# Shaping a nanobody against an EfeO-type cupredoxin-like domain

The surface this nanobody covers is a patch of strands and neighbouring loops, where aromatic and charged side chains lie close together. It belongs to an EfeO-type cupredoxin-like domain-containing protein from Alphaproteobacteria. All structures and outcomes here are computed, from predictions of the complex assessed at its interface, rather than measured.

Target sequence: MEDRPVKTLASMLALTATLVTAQGAMAQAAEPTVVMSSMSYGKIPSGLKVGDTVTWINRDSVPHTVTARDHSFDLRVAPGQTVKMPLRKAGVFPFFCTYHTMMRGTLTVAPQ

Starting nanobody: EVQLVESGGGLVQAGGSLRLSCVASGITISSHIMAWYRQPPGNERDWVATIEGDDTNYADSVKGRFTVSRDNAKNTLYLQMNSLEPEDTATYYCWDWDHNIWGQGTLVTVSS

Predicted complex (target, then binder):
Amino acid sequence: MEDRPVKTLASMLALTATLVTAQGAMAQAAEPTVVMSSMSYGKIPSGLKVGDTVTWINRDSVPHTVTARDHSFDLRVAPGQTVKMPLRKAGVFPFFCTYHTMMRGTLTVAPQ
Amino acid sequence: EVQLVESGGGLVQAGGSLRLSCVASGITISSHIMAWYRQPPGNERDWVATIEGDDTNYADSVKGRFTVSRDNAKNTLYLQMNSLEPEDTATYYCWDWDHNIWGQGTLVTVSS
Repeated sequence: MEDRPVKTLASMLALTATLVTAQGAMAQAAEPTVVMSSMSYGKIPSGLKVGDTVTWINRDSVPHTVTARDHSFDLRVAPGQTVKMPLRKAGVFPFFCTYHTMMRGTLTVAPQ
Repeated sequence: EVQLVESGGGLVQAGGSLRLSCVASGITISSHIMAWYRQPPGNERDWVATIEGDDTNYADSVKGRFTVSRDNAKNTLYLQMNSLEPEDTATYYCWDWDHNIWGQGTLVTVSS
């Protein structure tokens, strides 16, 4: 009888009216984003510099981390979570997931 | 066959010292990035220390008390642990970043 509401969730997404001033979104280059799926970080953005913010989205059903080899950053990203990471330091940062140590990537961050 | 084997764990009184060893076989670790991790009972594996060439880095909780080193002639990684506290109780693992292999672990129990 009553529809179980995914409605609440769907309503929020449908009102991604936030998007839109699509003009505002379109006027700015896509935010550097990493989508984690299939036990992989996928494509790592290029052209990063100090002051940028990288958005990490976990589309797997298990948690992942984004942990620098030198431990200068260490984020936990729960299933379905989105986490934003400001870039504060220039350098080349190999990183990995501490739960899945073959899951690896590299961030290259230029000075501002 | 490639292995890392830790030893030197045991029961020690708070304030005491232990030296852990990690002997590598089937690979040469002299130029590898190597690390120590520990897993306290009922908790996740935590980073302790990393060595890359002559550079060392430590978790804040052990800095000033623990020293990572290696002896290339013996193909062995060490962790010198001083001023041990009950919170240091854990199974200690060595990890070879370059080959993504772990040892079996050695248990350290620090009693108050």

Residues are numbered sequentially along each chain, not by an antibody scheme. Each round makes one substitution in the parent sequence, the best design up to that point.

## Asn100→Gly

What happens when Asn100, in the binder's CDR3, becomes glycine?

Predicted binding is greatly reduced. The asparagine hydrogen-bonds to target Thr101 and rests against both it and Met102, whereas the glycine variant yields no reliable model of the complex. Losing the side chain probably removes an anchor and may loosen the loop. Asn100 stays.

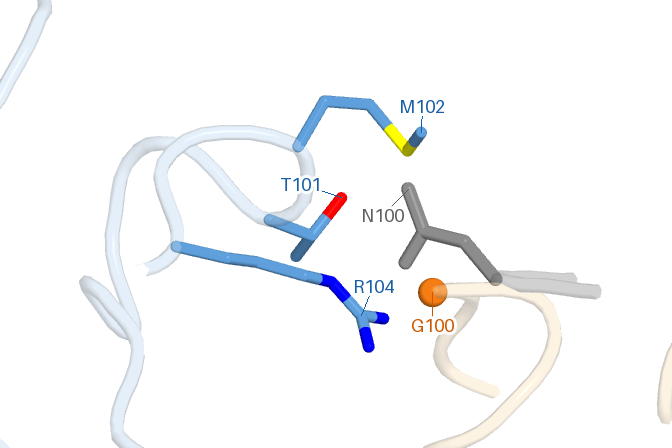
Asn100→Gly near target Thr101, Met102 and Arg104, with the old side chain in gray, the new in orange and target residues in blue. Only one of the repeated predictions is pictured each time, with dashes for its possible hydrogen bonds; a bond that most other predictions lack is treated as absent in the text.

## Asn100→Asp

How does aspartate fare at the same position?

It improves predicted binding. Aspartate is nearly the same shape as asparagine and keeps the hydrogen bond to target Thr101 and the contacts with Thr101 and Met102. These unchanged contacts do not explain the gain, though the negative charge may suit nearby target Arg104. Asp100 enters the parent sequence.

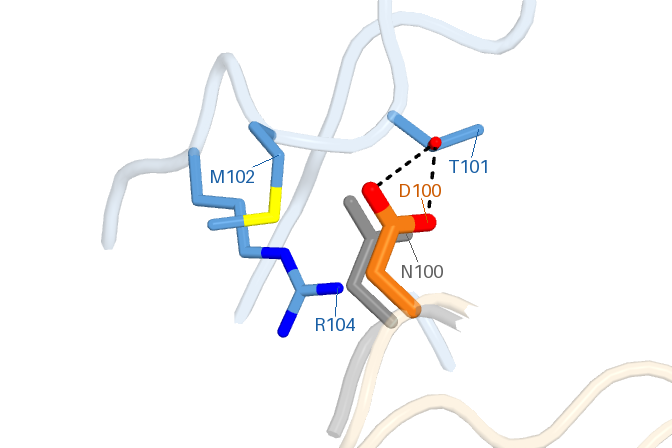
Asn100→Asp with target Thr101, Met102 and Arg104.

## Trp97→Asn

What does replacing CDR3's Trp97 with asparagine do?

Predicted binding is sharply reduced. The tryptophan lies against target Arg69, Phe96 and Arg104, with a backbone hydrogen bond to Arg104. With asparagine, the nanobody cannot be placed with any certainty. A broad aromatic ring suits both phenylalanine and the flat ends of arginines, and a small amide is probably a poor stand-in. Trp97 is retained.

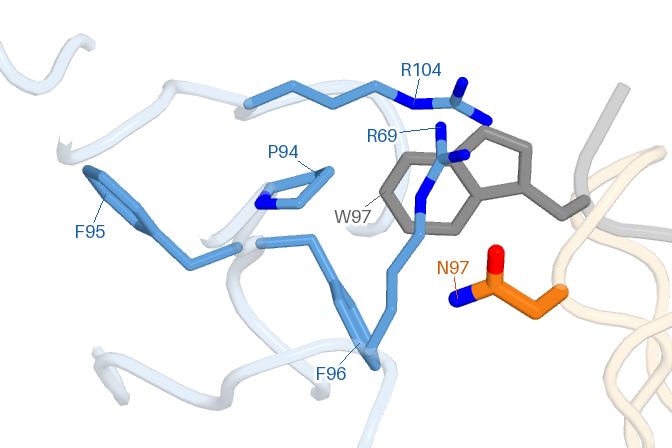
Trp97→Asn with target Arg69, Pro94, Phe95, Phe96 and Arg104.

## Ile33→Phe

What follows when Ile33 in CDR1 becomes phenylalanine?

Predicted binding is improved. Isoleucine touches only target Arg69, while phenylalanine also reaches Phe96. The nanobody settles into a different position, bringing its Asn57 against target His71 and its Trp102 against target Thr101. The gain may come from the ring bridging an arginine and another aromatic, from the repositioning, or from both. Phe33 joins Asp100 in the parent sequence.

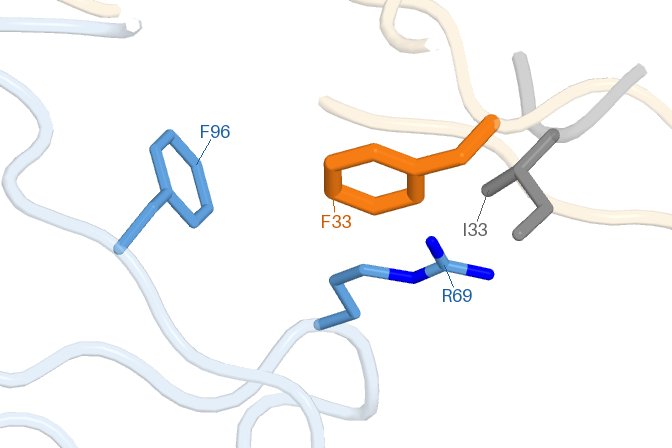
Ile33→Phe with target Arg69 and Phe96.

## Asn57→Asp

What is the effect of turning CDR2's Asn57 into aspartate?

The result is a large reduction in predicted binding. Asparagine leans on target His71, but aspartate merely grazes target Asp70, whose like charge may repel it. Elsewhere, binder Tyr37 gains a hydrogen bond to target His71 and binder Trp97 meets target Pro94, while binder Phe33 loses target Phe96. The same chemical change can thus fare very differently in different surroundings. Asn57 remains.

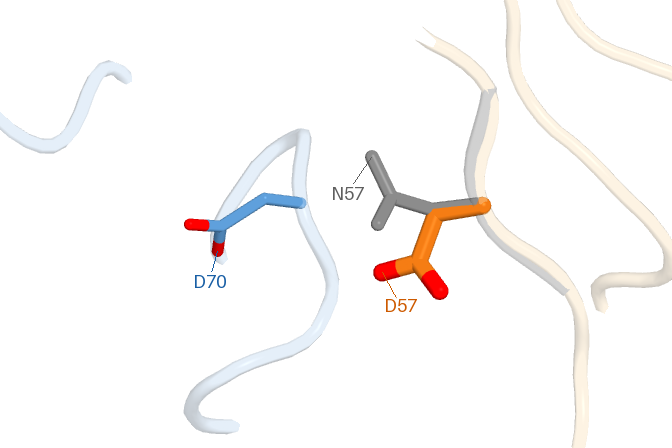
Asn57→Asp with target Asp70, the old binder laid onto the new pose.

## Asp100→Thr

How does threonine compare with aspartate at binder position 100?

Predicted binding is reduced. Threonine keeps the contact with target Met102, but hydrogen-bonds to Arg104 instead of Thr101. That exchange, together with the loss of negative charge beside an arginine, may account for the drop. The parent sequence keeps Asp100.

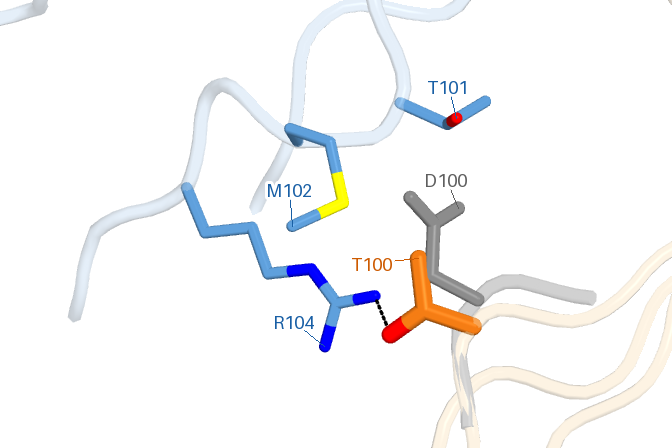
Asp100→Thr with target Thr101, Met102 and Arg104.

## Asp55→His

What comes of putting histidine in place of Asp55 in CDR2?

Predicted binding is essentially unchanged. Neither side chain makes a consistent contact with the target, which probably explains why altering both charge and shape matters so little. Asp55 stays.

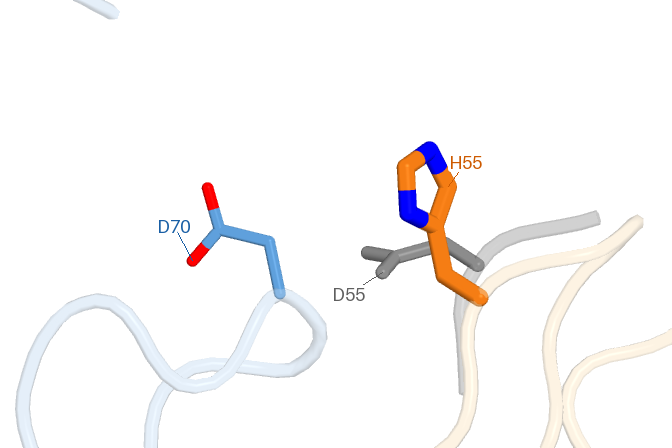
Asp55→His with target Asp70.

## Trp97→Gln

How does glutamine perform in place of the binder's Trp97?

It reduces predicted binding. Glutamine hydrogen-bonds to target Arg69 and still touches Arg104, but the Phe96 contact and the backbone bond to Arg104 disappear. Binder Asp98 gains a salt bridge to target Arg69, while binder Asp100 loses its hydrogen bond to target Thr101. Glutamine's extra length may explain why it costs less than asparagine, yet the new polar contacts apparently cannot replace the ring. Trp97 is kept.

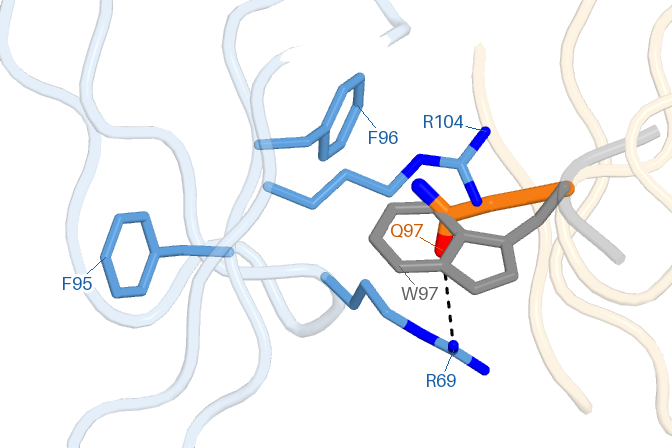
Trp97→Gln with target Arg69, Phe95, Phe96 and Arg104.

## Phe33→Leu

What if the binder's Phe33 becomes leucine?

Predicted binding is heavily reduced. Phenylalanine spans target Arg69 and Phe96, whereas leucine gives no dependable arrangement of the complex. Hydrophobicity alone seems insufficient, although the contacts do not explain why the similarly sized isoleucine could hold a position in the starting design. Phe33 remains.

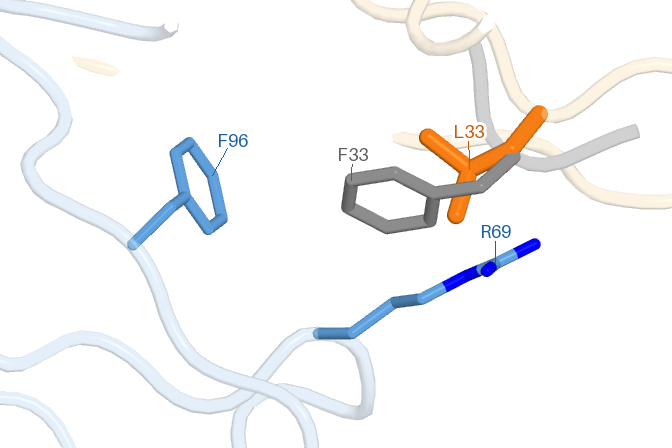
Phe33→Leu with target Arg69 and Phe96.

## Phe33→Trp

And what does tryptophan do at binder position 33?

Predicted binding is again greatly reduced. Tryptophan keeps target Arg69 but loses Phe96, and binder Asn57 leaves target His71 to hydrogen-bond with the backbone of target Asp70. The larger ring probably cannot sit as phenylalanine does, suggesting that shape matters as well as aromatic character. The parent sequence retains Phe33.

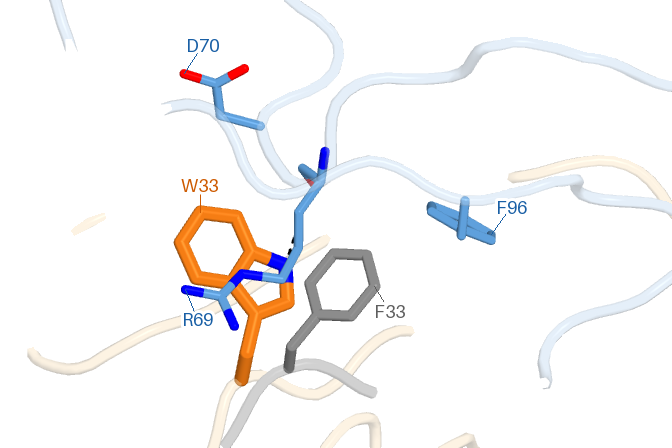
Phe33→Trp with target Arg69, Asp70 and Phe96.

## Trp97→Ala

What happens when the binder's Trp97 is trimmed to alanine?

A steep reduction in predicted binding follows. The backbone hydrogen bond to target Arg104 survives, but the packing against Arg69, Phe96 and Arg104 is gone. As with glutamine, binder Asp100 loses its bond to target Thr101. The ring therefore seems both to cover the target and to steady the rest of CDR3. Trp97 stays.

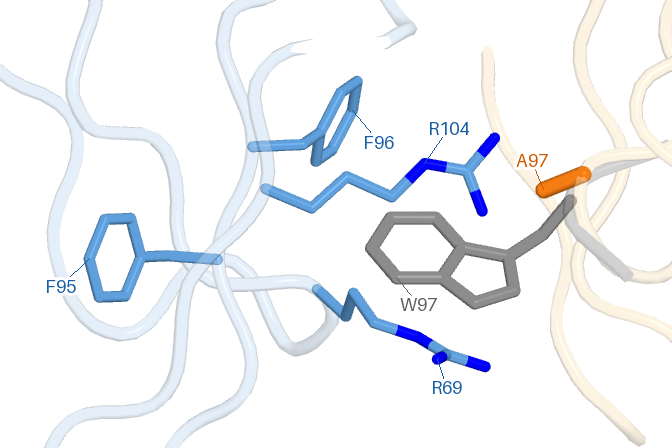
Trp97→Ala with target Arg69, Phe95, Phe96 and Arg104.

## Thr50→Lys

How does the design respond to lysine in place of CDR2's Thr50?

Predicted binding is strongly reduced. Threonine just brushes target Arg69, and lysine makes only glancing contact with Arg69, Asp70 and His71, forming no salt bridge. Such faint contacts explain little, but a long, positive side chain may crowd the interface and repel Arg69. Thr50 is kept.

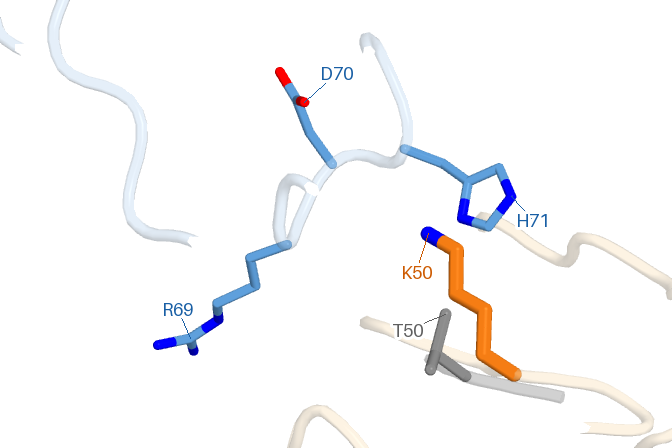
Thr50→Lys with target Arg69, Asp70 and His71.

## Asp100→Glu

What does lengthening the binder's Asp100 to glutamate do?

Predicted binding is improved. Glutamate preserves the hydrogen bond to target Thr101 and the contact with Met102, and adds packing against Thr101 and a salt bridge to Arg104. The extra methylene apparently lets it reach the arginine without giving up Thr101, a combination that threonine misses. The parent sequence now carries Phe33 and Glu100.

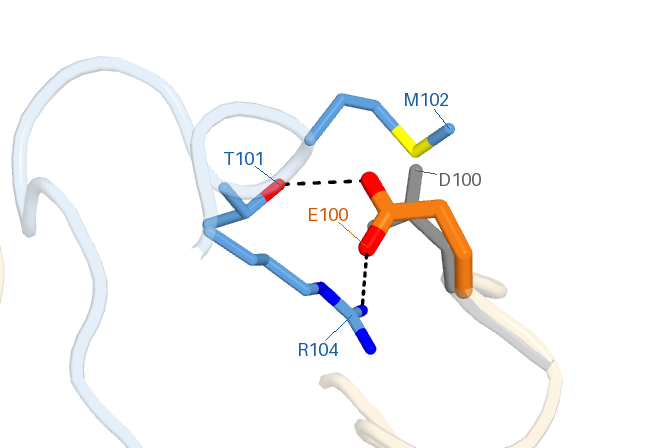
Asp100→Glu with target Thr101, Met102 and Arg104.

## Asp55→Leu

How does leucine fare in place of the binder's Asp55?

It leaves predicted binding about unchanged. Leucine rests against target Asp70, where aspartate has no lasting contact. A nonpolar side chain offers a charged partner little, and this position appears peripheral, as it does with histidine. Asp55 remains.

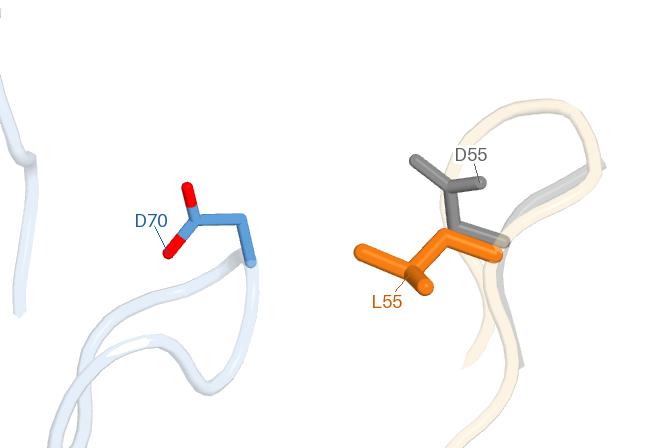
Asp55→Leu with target Asp70.

## Phe33→Gln

What is the result of exchanging the binder's Phe33 for glutamine?

Predicted binding is much reduced. In place of a ring seated against target Arg69 and Phe96, there is a flexible polar side chain, and the modelled complex becomes too uncertain to interpret. Glutamine presumably lacks the flat, nonpolar face that suits this spot. Phe33 is retained.

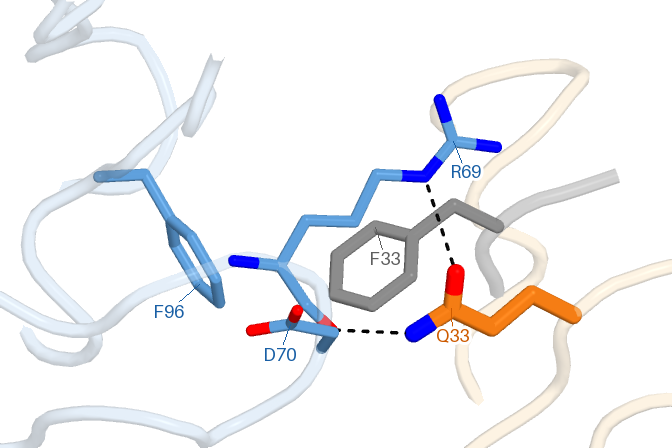
Phe33→Gln with target Arg69, Asp70 and Phe96.

## Phe33→Leu alongside Glu100

How does leucine at binder position 33 behave now that the parent sequence has Glu100?

Once more, predicted binding is greatly reduced. Phenylalanine's contacts with target Arg69 and Phe96 give way to a complex with no trustworthy placement. The added salt bridge from CDR3 apparently cannot make up for this change in CDR1. Phe33 stays.

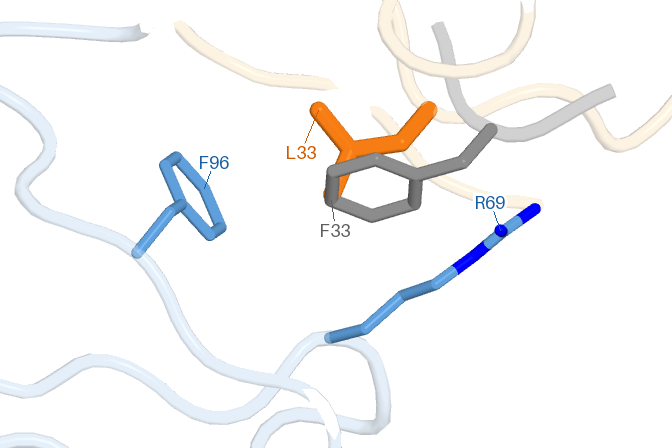
Phe33→Leu with target Arg69 and Phe96.

## The resulting design

The best design differs from the start by Ile33→Phe and Asn100→Glu, the latter reached through aspartate. Its predicted binding is greatly improved, and its interface is modelled with confidence.

Final nanobody: EVQLVESGGGLVQAGGSLRLSCVASGITISSHFMAWYRQPPGNERDWVATIEGDDTNYADSVKGRFTVSRDNAKNTLYLQMNSLEPEDTATYYCWDWDHEIWGQGTLVTVSS

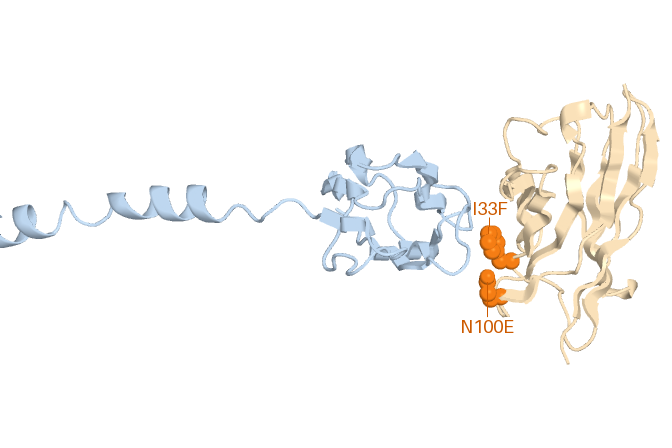
The whole final complex, with the target in pale blue, the binder in pale orange and the side chains that differ from the start as orange spheres.

## What this target wants from a binder

The predictions favor aromatic rings against target Arg69, Phe96 and Arg104: phenylalanine at binder position 33 and tryptophan at 97. At 100 they favor an acidic side chain, ideally glutamate, long enough to join target Thr101 and Arg104 while resting on Met102. At 57, beside target His71, neutral asparagine is preferred, while position 55 tolerates the substitutions tried.

Other binder residues support the modelled interface but are untested. Glu52 forms a salt bridge to target Arg69, Trp95 covers target Phe96 and Thr101, and Trp47 meets target His71 and Thr98. Tyr37 hydrogen-bonds to the backbone of target Thr98 and, like binder Trp102, touches target Thr101.

The predictions disfavor leucine, glutamine or tryptophan at binder position 33, smaller nonaromatic residues at 97, and glycine or threonine at 100. They also argue against aspartate at 57, near target Asp70, and lysine at 50, near target Arg69.